# Mutating a minibinder against a Hexamita inflata SANT/Myb domain

A tyrosine, able both to bury its ring and to form hydrogen bonds, sits among the leucines and phenylalanines of a helical surface on the SANT/Myb domain from Hexamita inflata. That surface was the target for a 68-residue minibinder. All structures and effects described here were computed, not measured.

Target sequence: MAVQLRFATRADDTAVFTNDRELCSQVNEHLATHGQKFFWTSLQALMPSKTVKQLREYYQNSFLRVLYDSQIDVQDKELLREMIESQREASPTDIANQFLEVCQNKNYFRRNIVMYVINMKRK

Starting binder: GKEELIKILEEYFKDRNPEAVEELRKYIEEGDESAVKNILAKELKGNKELLFIYAFIVPYIFDEIRSQ

Computed backbone of the complex, before any changes:
């Protein structure tokens, strides 16, 4: 059974597909501007082995990662280390949120920062 | 899994390019994500539904395959 997925794009040029970041950005912009009330249930009908929650989580945690920088600058790593040491009782998510608030001009992916904090605490 | 992706692609291509389906099935069974994406890229021009299959569904299923 085919599920109709509606995309509103300005271009049908295949050149967009040579850069995964640009491709994912077009998909993300479409979802942000055209509402999503039935999108996830339509997608779930295509992938019945998945729940809507699993699909949203993959979107938020893996699909969107392409839009962000994966490397953390050395100076920002030092800041993050200092924040971890000064807030040993705070959750990794809380530390990551505070770090991202300080680094607003950087293009870091929140989940990458959370995992970095978790890994640093284990060492 | 692999069978879900094969079914999605078979339904999509049966009226468009059924020969592509056999090549796609081969690469899906082999776990070759790059080969699958290369075939789909040839068909993407002007096709918004295939765009989402290419950008979301294929990577999701291959991430799942690799995590097992």
């Amino acid at each position: 059974m085919a599920v109709q997925l509606r995309f509103a794009t300005r271009a049908d040029d295949t050149a967009v597909f040579t850069n995964d970041r640009e491709l994912c950005s077009q998909v993300n912009e479409h979802l942000a501007t055209h509402g999503q009330k039935f999108f996830w249930t339509s997608l779930q009908a295509l992938m019945p082995s998945k729940t809507v929650k699993q699909l949203r989580e993959y979107y938020q945690n893996s699909f969107l990662r392409v839009l962000y920088d994966s490397q953390i600058d050395v100076q920002d790593k030092e800041l993050l280390r200092e924040m971890i040491e000064s807030q040993r009782e705070a959750s990794p998510t809380d530390i990551a949120n505070q770090f991202l608030e300080v680094c607003q001009n950087k293009n870091y992916f929140r989940r990458n920062i959370v995992m970095y904090v978790i890994n640093m605490k284990r060492k | 899994g692999k069978e879900e992706l094969i079914k999605i692609l078979e339904e999509y291509f049966k009226d468009r390019n059924p020969e592509a389906v056999e090549e796609l099935r081969k690469y899906i069974e082999e776990g070759d994500e790059s080969a699958v994406k290369n075939i789909l890229a040839k068909e993407l021009k002007g096709n918004k539904e295939l765009l989402f299959i290419y950008a979301f569904i294929v990577p999701y299923i291959f991430d799942e395959i690799r995590s097992q």

The tyrosine, target Y58, met binder Y60 and D63 on helix 4, which supplied most of the starting interface. Each trial was made from and compared with the reference, meaning the best design so far.

## Trial 1: K48->Y/A55->Y/E64->Y

With three new tyrosines on helix 4, the design was predicted to bind worse. Binder K48 had touched target F7, binder A55 had rested on target L23, and binder E64 had formed a salt bridge with target K50. Crowding at position 55 or the lost charge could have been responsible, but the variant could not be placed reliably.

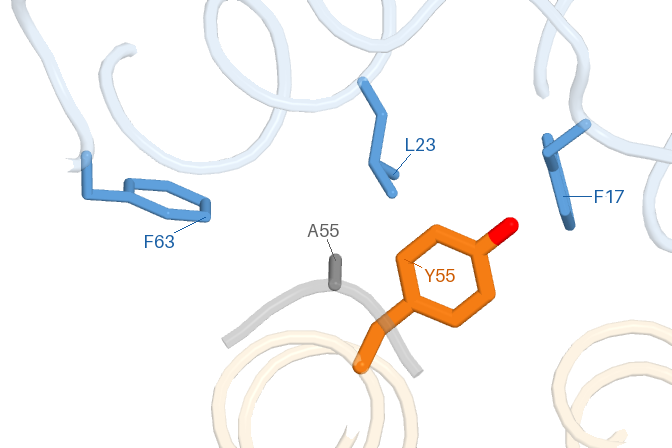
Binder A55->Y beside target F17, L23 and F63, with the old side chain gray, the new one orange and target residues blue. The close-ups each come from a single predicted structure, whose polar contacts are dashed; the description keeps to bonds found in a majority of the models.

## Trial 2: E11->M/Y60->H

Predicted affinity decreased sharply. Binder E11, on helix 1, had no lasting target contact, whereas Y60 had lain against target M47, K50, L55 and Y58. The smaller, more polar histidine may have filled that site poorly, though there was no dependable pose to confirm it.

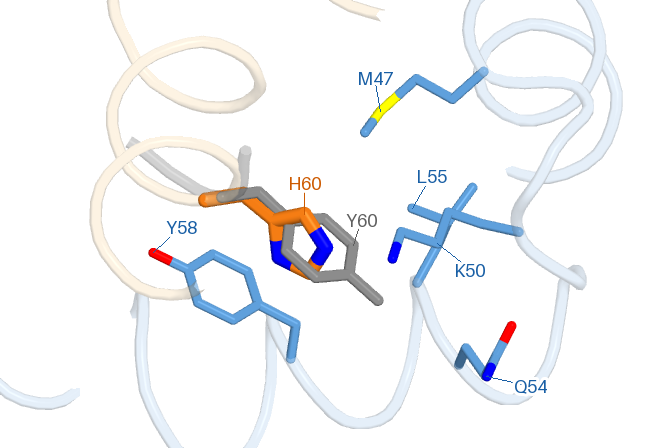
Binder Y60->H with target M47, K50, Q54, L55 and Y58.

## Trial 3: K48->P/F52->Y

This pair was expected to reduce affinity. Binder K48 had contacted target F7, and binder F52 had sat among target L5, F7, V27, F39 and L43. Proline restricts the backbone and a hydroxyl is costly to bury, but the uncertain pose left the cause open.

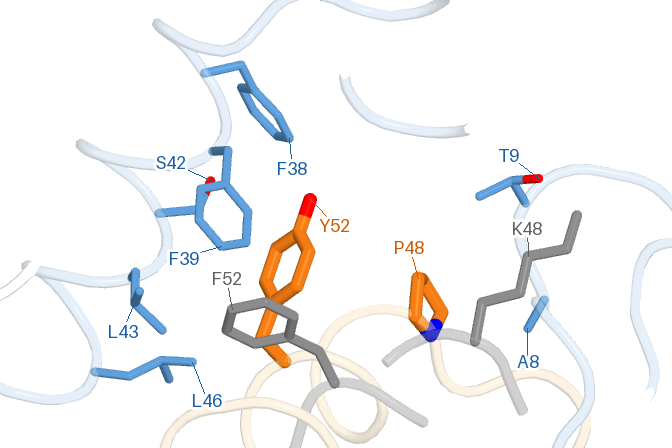
Binder K48->P/F52->Y with target residues including F38, F39, L43 and L46.

## Trial 4: L44->Y/K48->L/Y60->Q

The variant was predicted to bind far worse, and its placement was unreliable. Binder L44, on helix 3, had made no steady contact, and K48 had reached only target F7. As in trial 2, binder Y60 gave way to a smaller polar residue, suggesting that its large ring mattered.

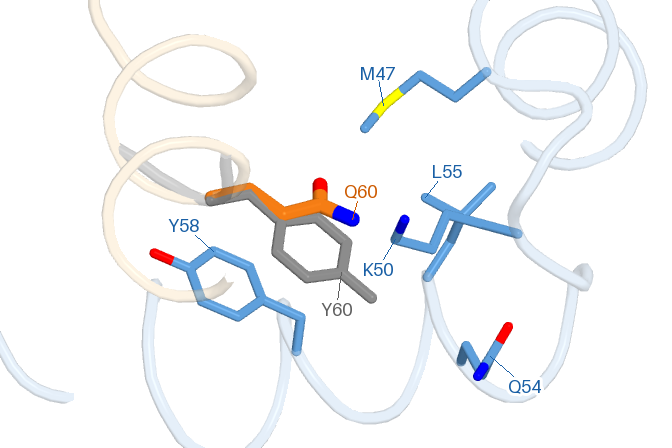
Binder Y60->Q laid onto the reference pose, with target M47, K50, Q54, L55 and Y58.

## Trial 5: E49->L/F52->Y

Predicted affinity increased, and this design became the reference. Binder E49 had only grazed target V3 and L5, while its replacement leucine packed against target F38. In a shifted pose, binder Y52 lay against target Q26, V27 and H30, a partly polar patch that plausibly suited tyrosine.

Binder I53 and F56 also gained target F39, and F56 reached target W40, while binder L51 left target L23. Neither mutation was tested alone, but the result made F52->Y a less likely culprit in trial 3.

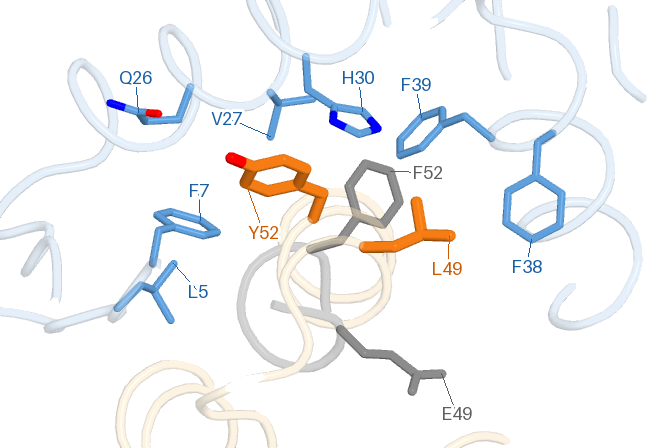
Binder E49->L/F52->Y with target residues including Q26, V27, H30 and F38.

## Trial 6: A20->V/I53->P/P59->M

These mutations were expected to enhance affinity greatly, and all were carried into the new reference. On helix 4, binder I53 had touched only target F39, whereas the proline also reached target S42 and L43. Binder M59 kept its predecessor's contact with target F63 and backbone hydrogen bond to target Y58, and added target C24. Binder position 20, on helix 2, stayed off the interface.

The pose shifted, bringing binder Y54 onto target L46 and moving binder I8 from there to target M47. Relocating a proline may have reshaped helix 4 to fit this hydrophobic surface, though the individual contributions could not be separated.

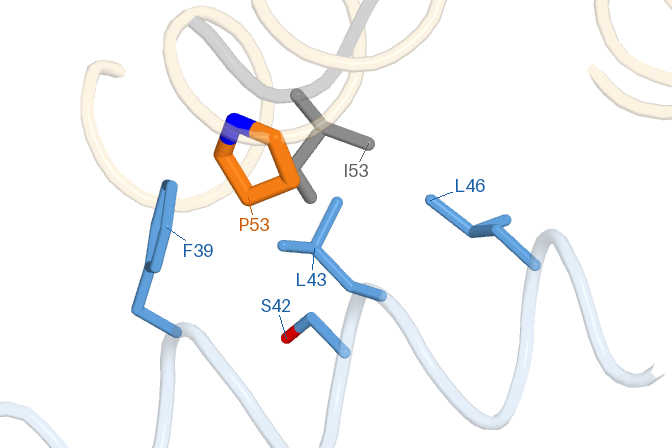
Binder I53->P with target F39, S42, L43 and L46.

## Trial 7: Y27->L/L49->I

Predicted affinity was essentially unchanged, so the reference stayed. Binder position 27, on helix 2, made no steady contact with either side chain. Isoleucine at binder position 49 lost target F38, and binder M59 lost target C24, suggesting that neither contact was essential.

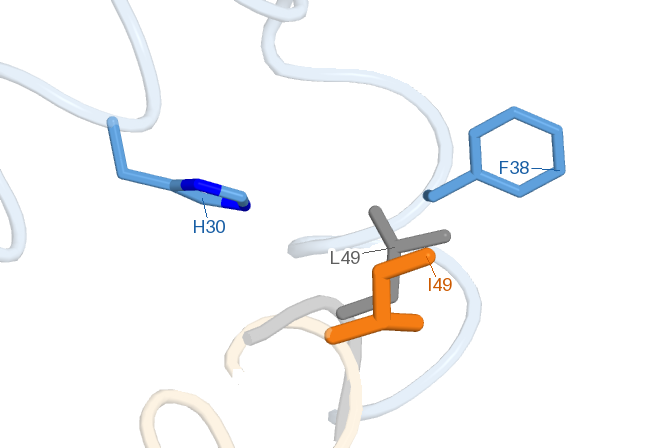
Binder L49->I with target H30 and F38.

## Trial 8: L49->F/Y52->F

The design was predicted to bind about as well as the reference and was not kept. Binder F49 extended beyond target F38 to H30 and H34. Binder F52 retained the tyrosine's packing and added target V16, but gave up a hydrogen bond that the reference made to target Q26. Either that bond contributed little or the extra packing offset its loss.

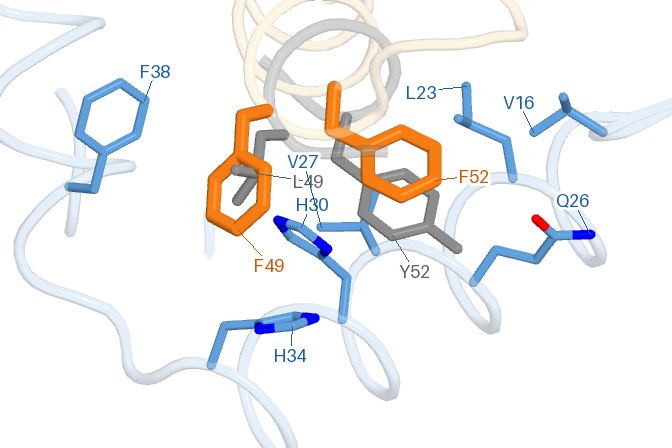
Binder L49->F/Y52->F with target V16, L23, Q26, V27, H30, H34 and F38.

## Trial 9: I8->P/Y52->F

Here predicted affinity decreased. Binder F52 still covered target L23, Q26, V27 and H30, while binder position 8 moved from target M47 to L46. The pose shifted, and binder I57 lost target L43. Since Y52->F had been tolerated in trial 8, the likelier cause was proline disturbing helix 1.

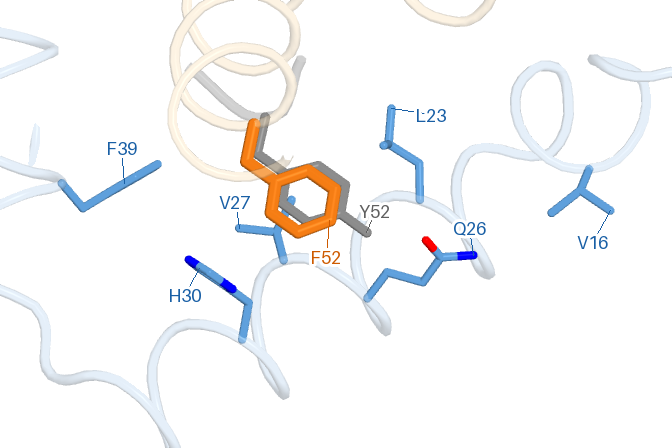
Binder Y52->F with target V16, L23, Q26, V27, H30 and F39.

## Trial 10: L49->E/P53->A/M59->R

This combination was predicted to bind worse. Binder E49 lost target F38, and binder A53 only brushed the patch around target F39 and L43 where proline had nestled. Binder R59 still met target Y58 and F63, even adding a hydrogen bond to the latter's backbone. Thinner hydrophobic packing along helix 4 probably outweighed that gain.

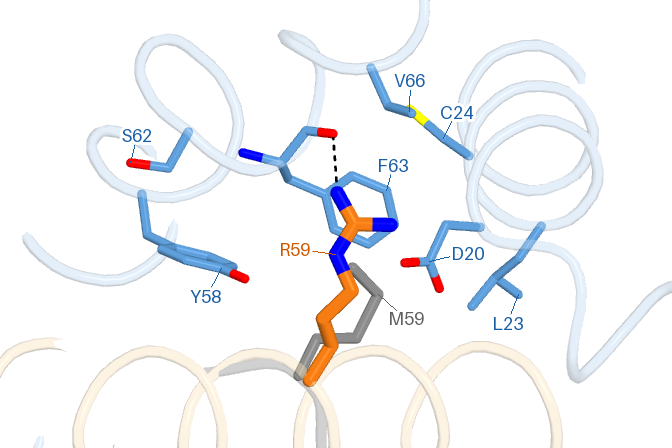
Binder M59->R with target residues including D20, C24, Y58 and F63.

## Trial 11: E4->D/D63->N

These conservative mutations left predicted affinity about level and were not adopted. Shortening binder E4, on helix 1, removed its hydrogen bond to target S49. Binder N63 still leaned on target Y58 but lacked the aspartate's hydrogen bond. Both bonds appeared dispensable, perhaps because water could replace them.

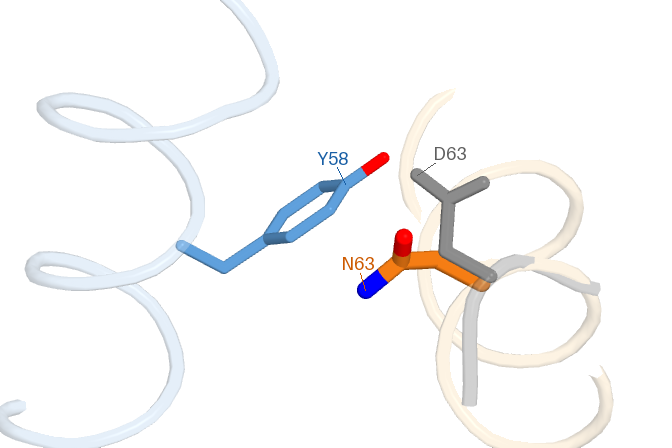
Binder D63->N with target Y58.

## Trial 12: K37->P/L49->F/Y60->F

Little change in affinity was predicted, and the reference was retained. On helix 3, binder P37 traded the lysine's salt bridge with target D20 for added packing against target F7 and L23 as the pose shifted. Binder F49 again reached target H30, H34 and F38.

Binder F60 preserved the contacts with target M47, K50, L55 and Y58. Set beside the histidine and glutamine variants, this suggested that the site needed a hydrophobic ring more than a hydroxyl.

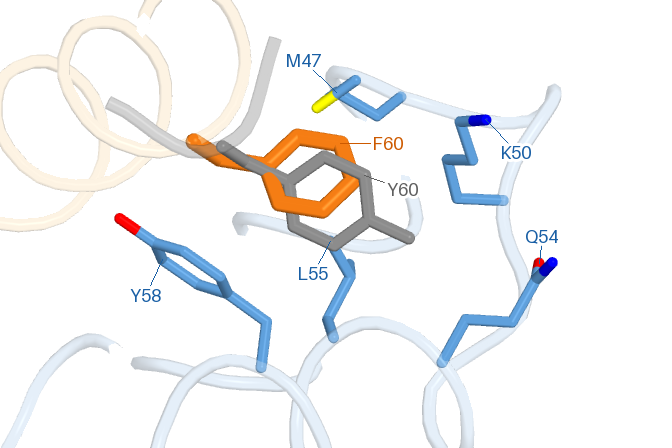
Binder Y60->F with target M47, K50, Q54, L55 and Y58.

## Trial 13: F56->W/I57->K/Y60->F

A large decrease in affinity was predicted, and no trustworthy pose emerged. Binder F56 had been enclosed by target F39, L43, L55, Y58, Y59 and F63, and binder I57 had rested on target L43, L46 and M47. With Y60->F tolerated earlier, suspicion fell on tryptophan's bulk, lysine's charge in an oily patch, or both.

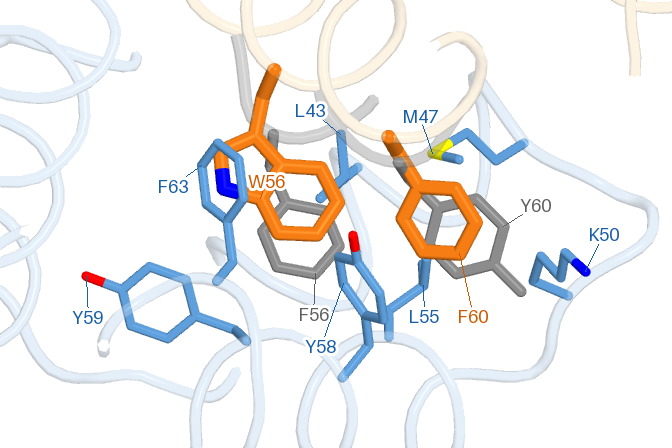
Binder F56->W/Y60->F with target L43, M47, K50, L55, Y58, Y59 and F63.

## Trial 14: K37->L/Y52->R/M59->N

These mutations were expected to reduce affinity severely. Binder L37 lost both target F17 and the salt bridge to target D20. Binder R52 hydrogen-bonded to target Q26 but abandoned target L23, V27 and H30. Binder N59 exchanged target C24 for L23 and added a hydrogen bond to target Y58. In the shifted pose, new polar bonds apparently could not replace the lost packing.

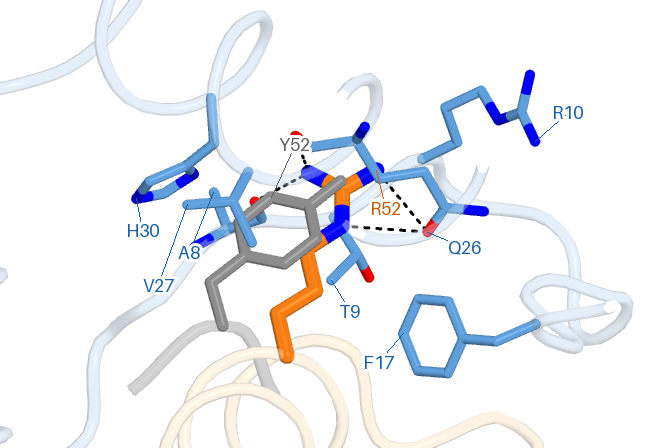
Binder Y52->R with target residues including F17, Q26, V27 and H30.

## Trial 15: E4->V/Y52->R/M59->Y

The design was predicted to bind much worse. Binder V4 lost the hydrogen bond to target S49, a loss tolerated in trial 11. Binder R52 again held only target Q26, while binder Y59 spread over target D20, L23, Y58 and F63 in an altered pose. Arginine was the suspect shared with trial 14, but both variants also lacked binder M59.

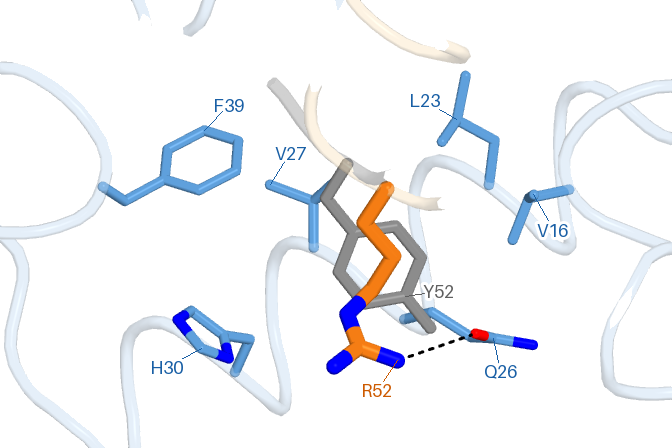
Binder Y52->R with target V16, L23, Q26, V27, H30 and F39.

## Trial 16: E23->A/I39->A/M59->E

Predicted affinity decreased steeply. Binder E59 kept target Y58 and F63 but placed a negative charge near target D20, and the pose shifted. Repulsion was a plausible cause, consistent with the milder loss in the variant carrying arginine there. Binder positions 23 and 39, on helices 2 and 3, had no steady target contact before or after, although their truncation might have loosened the binder's fold.

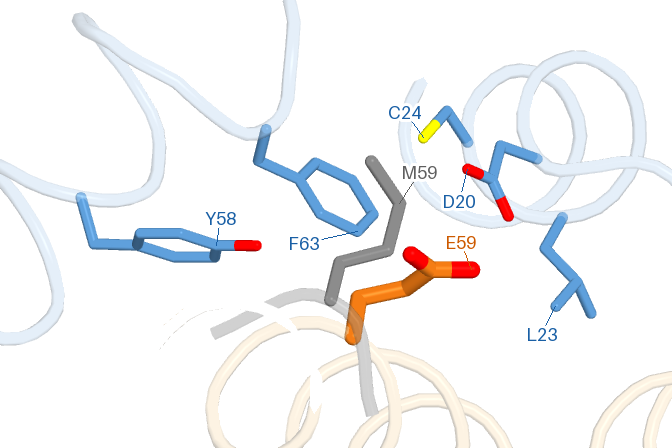
Binder M59->E with target D20, L23, C24, Y58 and F63.

## The resulting design: A20->V/E49->L/F52->Y/I53->P/P59->M

The best design overall came from trial 6 and included the mutations of trial 5. It had a confidently modelled interface and was predicted to bind far better than the start.

Final binder: GKEELIKILEEYFKDRNPEVVEELRKYIEEGDESAVKNILAKELKGNKLLLYPYAFIVMYIFDEIRSQ

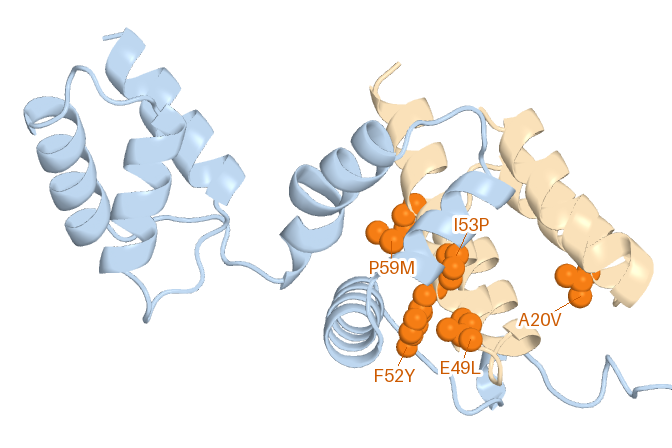
The whole final complex, with the target pale blue, the binder pale orange and side chains that differ from the start as orange spheres.

## What this target wants from a binder

The predictions favored a largely hydrophobic face on binder helix 4. At its center were F56 in the target's aromatic-rich pocket, I57 against target L43, L46 and M47, and tyrosine or phenylalanine at binder position 60 beside target Y58. Around these, they favored either ring at binder position 52 over target L23, V27 and H30, and binder P53 together with M59. Binder position 49 accepted leucine, isoleucine or phenylalanine, and the hydrogen bonds from binder E4, Y52 and D63 seemed optional.

Because mutations always came in groups, the cautions are inferences. The predictions argued against smaller polar residues at binder position 60, arginine at 52, tryptophan at 56 combined with lysine at 57, and proline at 8. They also disfavored every variant that replaced binder M59, including the one that brought an acid close to target D20.